# Editing a minibinder against a sea anemone F5/8 type C domain

The target is an F5/8 type C domain-containing protein from the sea anemone Nematostella vectensis, possibly just one domain of it. The binding site is made of loops that mix aromatic side chains with small, polar and charged ones.

Target sequence: MRLNVILTEEARALGMEDYRIKDDQITQSSYYFDYYMGKYARLNLDANSTSPRAWIAHGSDHEKWIQIDLKRLVIVTKVQTQGSTGADNWITSFTISYSLDGTNWSVYQEGGVDKVFVGVTHNHQVVDTVLSQPIKTKLLRITTVTCHFSCALRLEVYGYDAD

Starting binder, a helical minibinder of 68 residues: DDDDVPTPDELVAQMQAYLAILLEYLRTGDASTEDGRLFAKMTRAEAEQDAANFQRQLAQQAERRRRQ

The two are predicted to dock like this:
């Protein structure tokens, strides 16, 4: 059996947690209150808060997506997901979609079928979702499929620049 | 200024205000008002669940206050 070892560009956090992804790069389909906007969907934000903090999609919203405009062509290899601080709100499953132009979107698939990823089981847990087929894209959406109570999300995106 | 974290009292006030207009919507079914339009795409079951979620959250915040 022949083993091929391919050295690729080292994947790294793209900047949700440390604000390299700026607030104006983040949009959402809905939110309850201003401090639940998508710009607060930063991994580990307010980690010690007893108040709920995250992006929280409005209960009337049947789209329930958050979008990151990476502003450049990126190879996305992994996302991390987390629920809210302070309260029992989190997503339990989600899909990923991507676009080069913000108009034409593809849903990430495995085996020709839209992949539904497992979310978290409690609010502070960080779940790694490794993409078996990394996504070359400029924009990324995470769309909520199922939730525990309210659909709350904090996240990070991993990858590297596409050259 | 990325740390705009509400105080517990500020969050409770926002949750109470939201719950009040949601409960009024559940009583009247009137989606034509400015407040009622927030709920127009919800089924009744979805609105009832949303209200229960906020009632639960408010009860948790009240319990924390009793311990302080």
């Amino acid at each position: 059996m022949r083993l091929n070892v391919i050295l690729t560009e080292e994947a790294r956090a793209l900047g949700m947690e440390d604000y390299r992804i700026k607030d104006d790069q983040i949009t959402q389909s809905s939110y309850y209150f201003d401090y639940y906007m998508g710009k607060y969907a930063r991994l580990n934000l307010d980690a010690n808060s007893t108040s709920p903090r995250a992006w929280i999609a409005h209960g009337s919203d049947h789209e329930k997506w958050i979008q990151i405009d990476l502003k450049r062509l990126v190879i996305v290899t992994k996302v991390q997901t987390q629920g809210s601080t302070g309260a029992d709100n989190w997503i339990t499953s989600f899909t990923i979609s991507y676009s080069l132009d913000g108009t034409n979107w593809s849903v990430y698939q495995e085996g020709g079928v839209d992949k539904v990823f497992v979310g978290v089981t409690h609010n502070h847990q960080v779940v790694d979702t490794v993409l078996s087929q990394p996504i070359k894209t400029k924009l990324l959406r995470i769309t909520t499929v199922t939730c525990h109570f309210s659909c709350a999300l904090r996240l990070e995106v991993y990858g590297y620049d596409a050259d | 200024d990325d740390d705009d974290v509400p105080t517990p009292d500020e969050l409770v006030a926002q949750m109470q205000a939201y719950l009040a207009i949601l409960l009024e919507y559940l009583r009247t079914g009137d989606a034509s008002t400015e407040d009622g339009r927030l709920f127009a795409k919800m089924t009744r079951a979805e609105a009832e669940q949303d209200a229960a979620n906020f009632q639960r959250q408010l009860a948790q915040q009240a319990e924390r206050r009793r311990r302080q």

All structures and binding effects described here come from computation, not experiment.

## Trial 1: L11F

L11F ranked higher than the starting design and was kept. In the binder's first helix, leucine had rested against target Y35 and S51. Phenylalanine held both and also reached target Y36, P52 and R53, suggesting that a broad, flat ring filled this space between loops better.

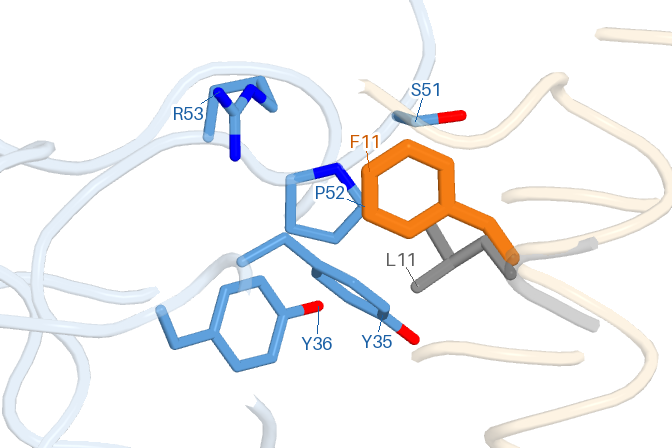
Binder L11F beside target Y35, Y36, S51, P52 and R53, with the old side chain gray, the new one orange and target residues blue. Here and below, any dashes link polar atoms that lie close in one sampled model; the description keeps to bonds found in a majority of the models.

## Trial 2: D1N/T7D/Q61N

D1N/T7D/Q61N improved predicted binding and was carried forward. Binder position 1 still made no lasting contact, D7 grazed target Y35, and N61 preserved glutamine's hydrogen bond to the target T50 backbone. Binder D4 and P6 gained contact with target R53, while contacts were lost elsewhere. No single edit could be credited.

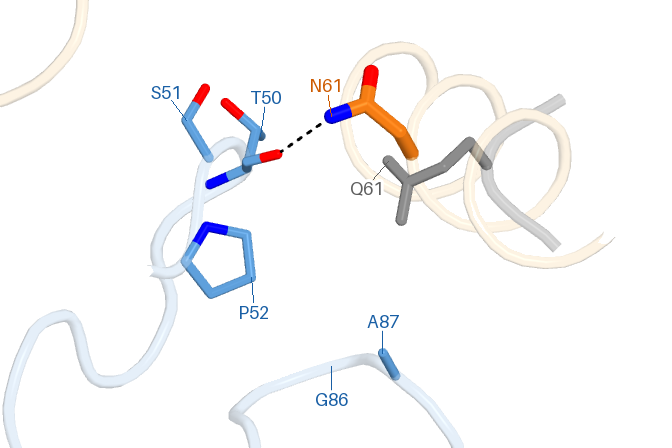
Binder Q61N near target T50, S51, P52, G86 and A87.

## Trial 3: M15Q/N53P

M15Q/N53P ranked far lower and was discarded. No reliable binding arrangement emerged. Binder M15 had touched target F33, and binder N53 had hydrogen-bonded to target S150. Proline may have disrupted the third helix, although its effect was not isolated.

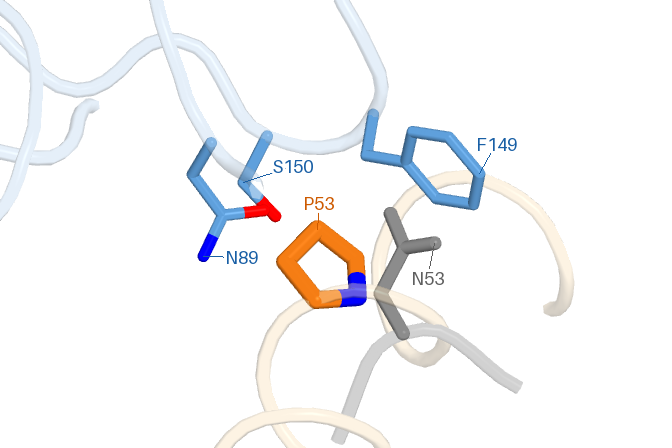
Binder N53P, overlaid on the earlier pose, near target N89, F149 and S150.

## Trial 4: F11V

F11V came out behind in the prediction, so phenylalanine stayed. Valine reached target Y35 and S51 but not Y36 or P52, probably because it was too short to span the space.

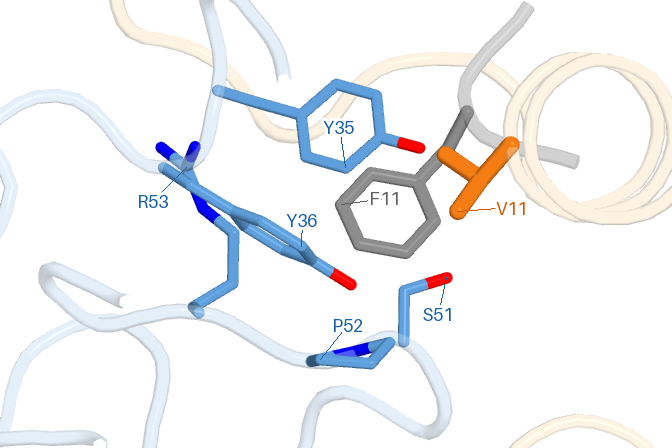
Binder F11V beside target Y35, Y36, S51, P52 and R53.

## Trial 5: E10W

E10W was predicted to weaken binding and was dropped. Glutamate in the first helix had both lain against target Y35 and hydrogen-bonded to it. Tryptophan kept only the packing, and binder Q14 lost its contact with that tyrosine. Extra bulk apparently did not suit this spot.

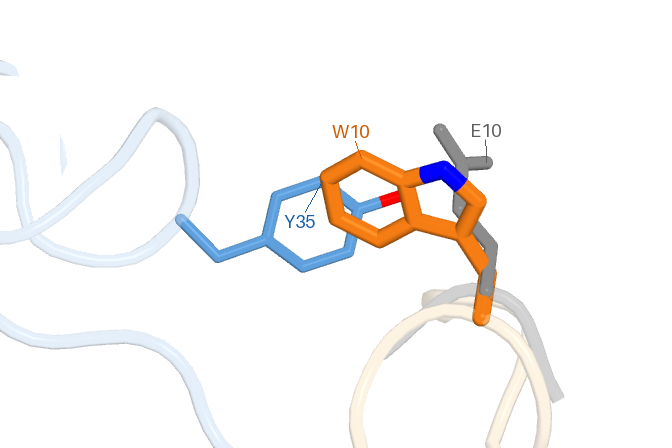
Binder E10W beside target Y35.

## Trial 6: P6L/E10H/D50E

P6L/E10H/D50E fell far behind the best design so far and was set aside. Binder L6 gave up proline's packing against target Y35 and S51, though its backbone bonded to S51. Binder H10 only brushed target Y35, while E50 retained aspartate's contacts with target Y32. The looser hold on that Y35 ring may have contributed.

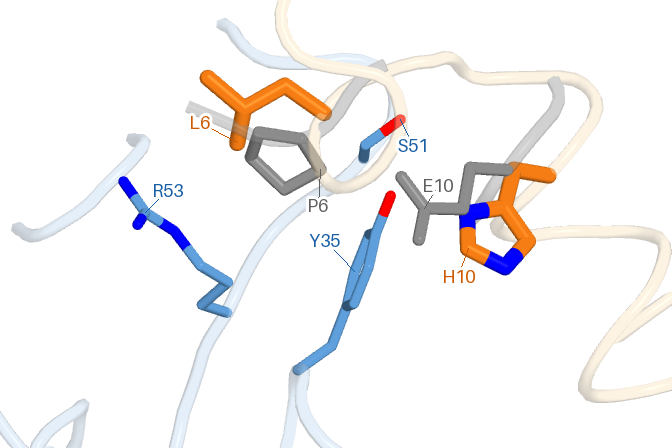
Binder P6L/E10H near target Y35, S51 and R53.

## Trial 7: F11L

With F11L, predicted binding was reduced, and the reversal was not kept. Leucine now touched target Y35 and Y36 but missed S51 and P52. As in trial 1, it covered less of the site than the ring did.

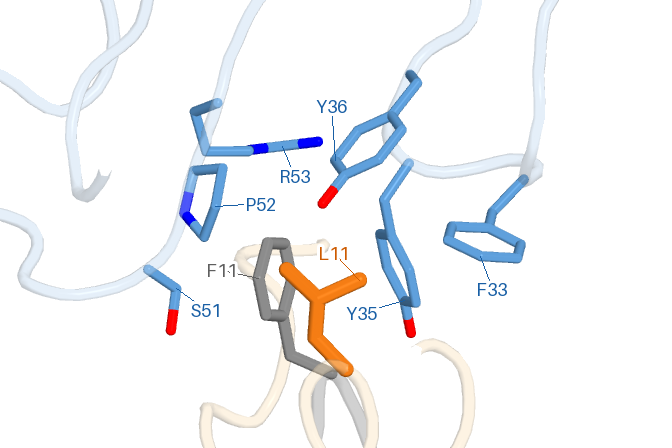
Binder F11L among target F33, Y35, Y36, S51, P52 and R53.

## Trial 8: R56F

R56F ranked far lower and was rejected. Arginine in the third helix had lain against target F149. Although two aromatic rings can pack well together, this variant yielded no dependable model of the complex.

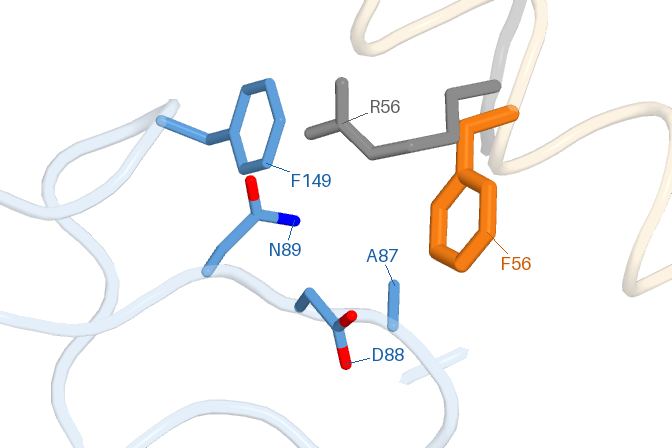
Binder R56F near target A87, D88, N89 and F149.

## Trial 9: R56L

R56L was predicted to weaken binding greatly, so arginine remained. Leucine still met target F149, but binder F11 lost target Y35, and binder R64 and R65 lost packing contacts. Both hydrophobic replacements had fared badly, suggesting that arginine's charge or reach mattered.

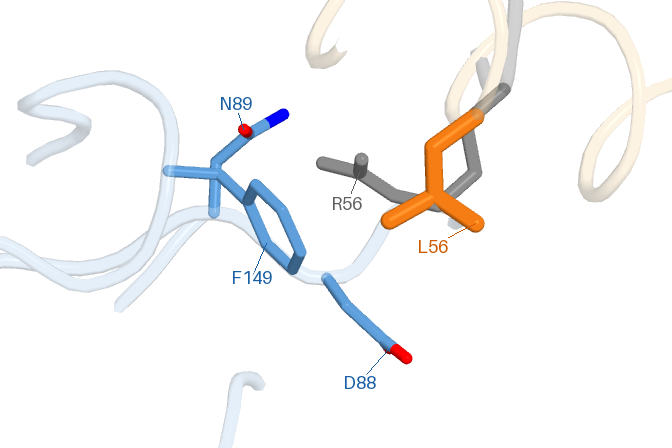
Binder R56L near target D88, N89 and F149.

## Trial 10: N1K/Q49F

N1K/Q49F came out far behind in the prediction and was dropped. Binder position 1 remained without lasting contact, while F49 settled against target F149, which glutamine had only skimmed. Binder R64 lost contacts with target T50 and P52, but these changes did not clearly explain so large a fall.

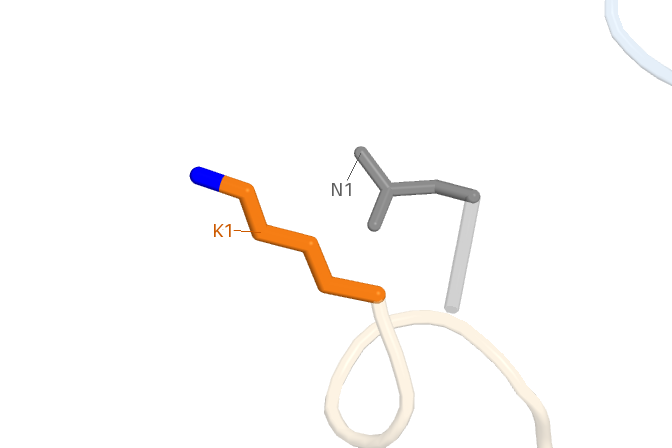
Binder N1K, with the old binder overlaid on the new pose and no target residue close enough to draw.

## Trial 11: F11Y/M42A/N53Q

F11Y/M42A/N53Q ranked far lower and was not retained. The complex could not be modelled with confidence. The edits added a hydroxyl to the binder's ring at 11, shortened the methionine that had covered target G59 and S60, and lengthened the amide that had bonded to target S150. Any of them could have been responsible.

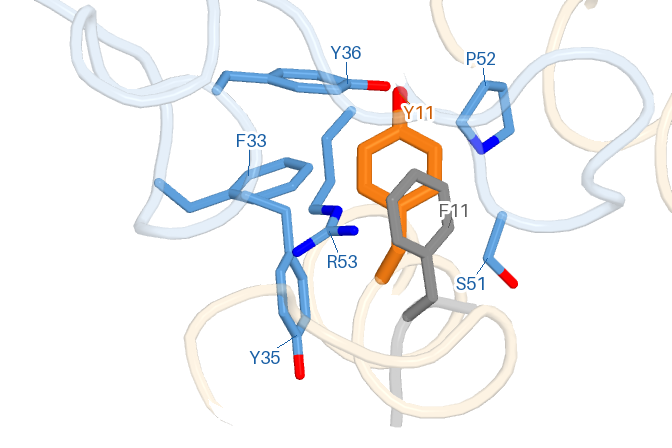
Binder F11Y, overlaid on the earlier pose, among target F33, Y35, Y36, S51, P52 and R53.

## Trial 12: F11V/Q60L

Predicted binding was reduced by F11V/Q60L, and the pair was discarded. Binder V11 reached only target Y35. In the third helix, L60 touched target D88 but could not replace glutamine's hydrogen bond to it. Valine had already ranked lower alone, so leucine's share was uncertain.

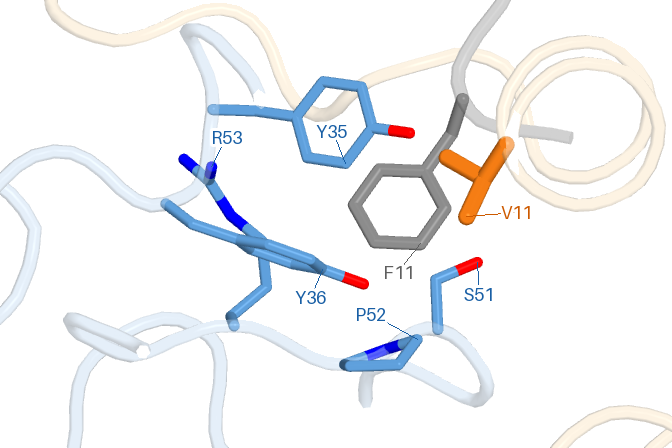
Binder F11V beside target Y35, Y36, S51, P52 and R53.

## Trial 13: E10D/Q57F

E10D/Q57F ranked lower than the best design so far, which stood. The shorter binder D10 still hydrogen-bonded to target Y35 but no longer lay against it. Binder F57 exchanged glutamine's hydrogen bond to target Y36 for packing against A87. The two effects could not be separated.

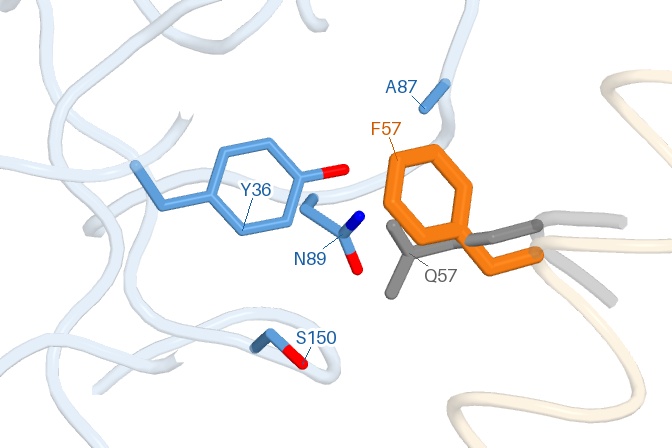
Binder Q57F near target Y36, A87, N89 and S150.

## Trial 14: Y18L/R64K

Y18L/R64K sharply reduced predicted binding and was rejected. The binder docked differently. Its Y18 had lain against target Y32 and H58, hydrogen-bonding to the histidine, whereas L18 sat by target F33, Y35 and Y36. Binder R64 had bonded to the backbone of target T50 and G86, but lysine, which lacks arginine's forked hydrogen-bonding group, found no stable partner.

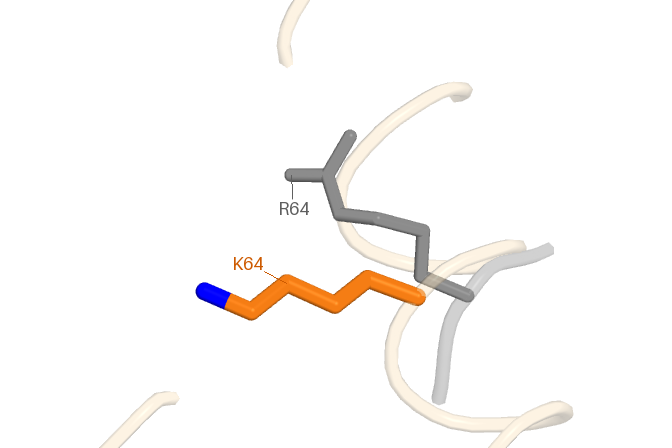
Binder R64K, with the old binder overlaid on the new pose and no target residue close enough to draw.

## Trial 15: N53H

N53H came out behind in the prediction, so asparagine stayed. Histidine leaned against target F149 but lost the hydrogen bond to target S150. A small amide seemed to suit this position better than a ring.

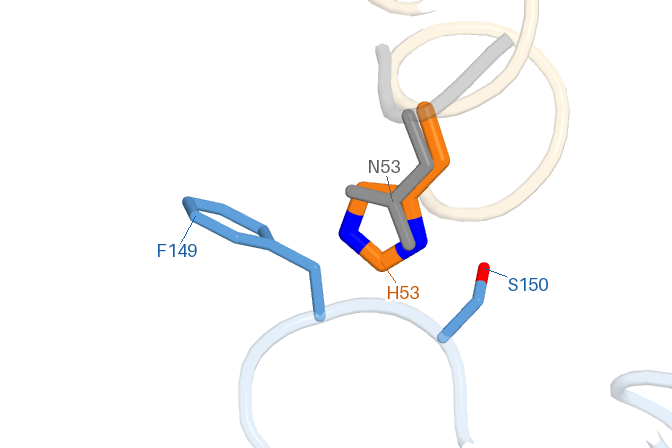
Binder N53H beside target F149 and S150.

## Trial 16: E10Q/Y18L

E10Q/Y18L ranked lower and was set aside. The binder again shifted: Q10 left target Y35 and just grazed D34, while L18 lay by target F33, Y35 and Y36. Both Y18L variants changed pose, suggesting that the tyrosine helped orient the binder, although the edit was never tested alone.

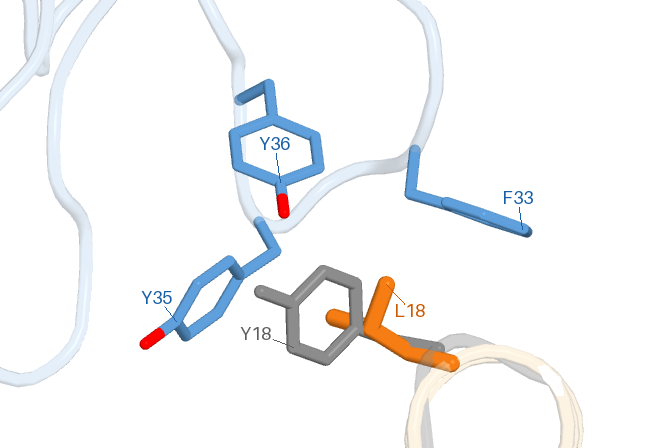
Binder Y18L, with the old binder overlaid on the new pose, near target F33, Y35 and Y36.

## Trial 17: D35Q/Q57G

D35Q/Q57G was predicted to strengthen binding greatly and became the best design so far. Binder position 35, in the second helix, had no lasting target contact before or after. Binder G57 gave up the hydrogen bond to target Y36 and only brushed A87.

Elsewhere, the backbones of binder P6 and F11 gained hydrogen bonds to target S51 and Y35, respectively. The gain came despite binder E10 losing target Y35 and binder D2 approaching the like-charged target D46. Removing a side chain may have let the binder settle better, but neither edit was isolated.

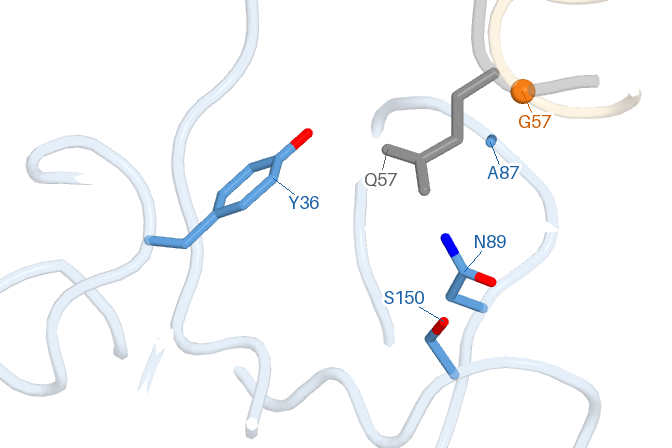
Binder Q57G near target Y36, A87, N89 and S150.

## Trial 18: V5I/F11W

V5I/F11W ranked lower and was not adopted. Binder I5 pressed against target D46, which valine had only skimmed. Binder W11 hydrogen-bonded to target Y36 but lost the packing against Y36 and P52 and the backbone bond to Y35. The larger ring may have fitted less well, though isoleucine could also have contributed.

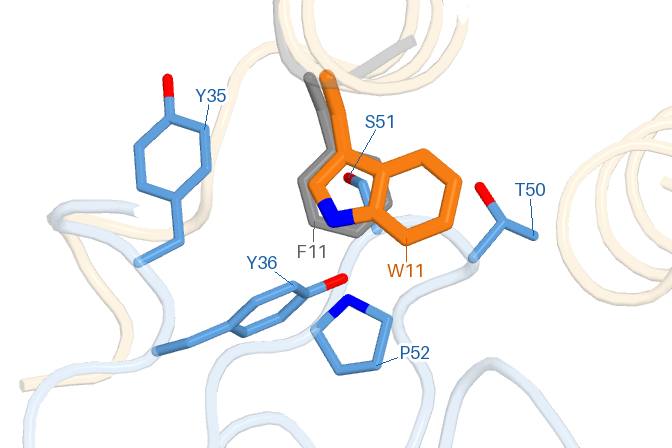
Binder F11W beside target Y35, Y36, T50, S51 and P52.

## The final design

The best design overall came from trial 17 and carried D1N/T7D/L11F/D35Q/Q57G/Q61N. It ranked far higher than the start, with a confidently predicted interface.

Final sequence: NDDDVPDPDEFVAQMQAYLAILLEYLRTGDASTEQGRLFAKMTRAEAEQDAANFQRGLAQNAERRRRQ

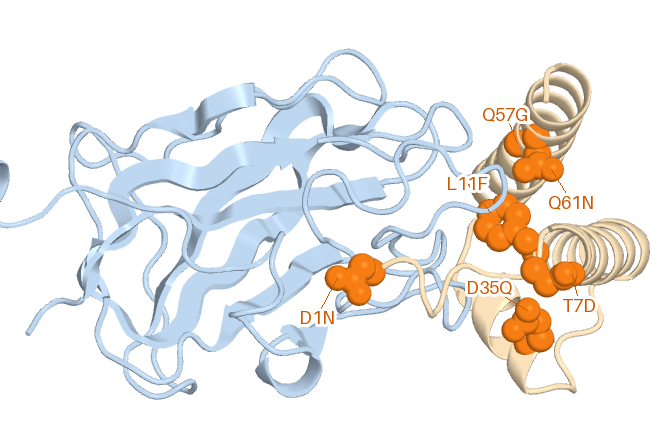
The final complex, with the target pale blue, the binder pale orange and side chains that differ from the start as orange spheres.

## What this target wants from a binder

The predictions most clearly favor phenylalanine at binder position 11, spanning target Y35, Y36, S51 and P52. At the third helix, they favor arginine at 56 against target F149 and asparagine at 53, bonded to target S150.

Evidence from combined edits supports binder Y18 by target Y32 and H58, P6 by target Y35, S51 and R53, Q60 by target D88, and R64 by target G86. Glycine at binder 57 was favored together with glutamine at 35. Binder Q14 and F54 also met the target's aromatic rings in the model but were never varied, while M42 and D50 were changed only alongside other residues.

The predictions argue against smaller aliphatic side chains at binder 11, hydrophobic replacements at 56, histidine at 53 and tryptophan at 10. Proline within the third helix and leucine at 18 also look risky. Overall, they favor a well-fitted ring at 11 and polar side chains along the third helix's contact face over simply adding hydrophobic bulk.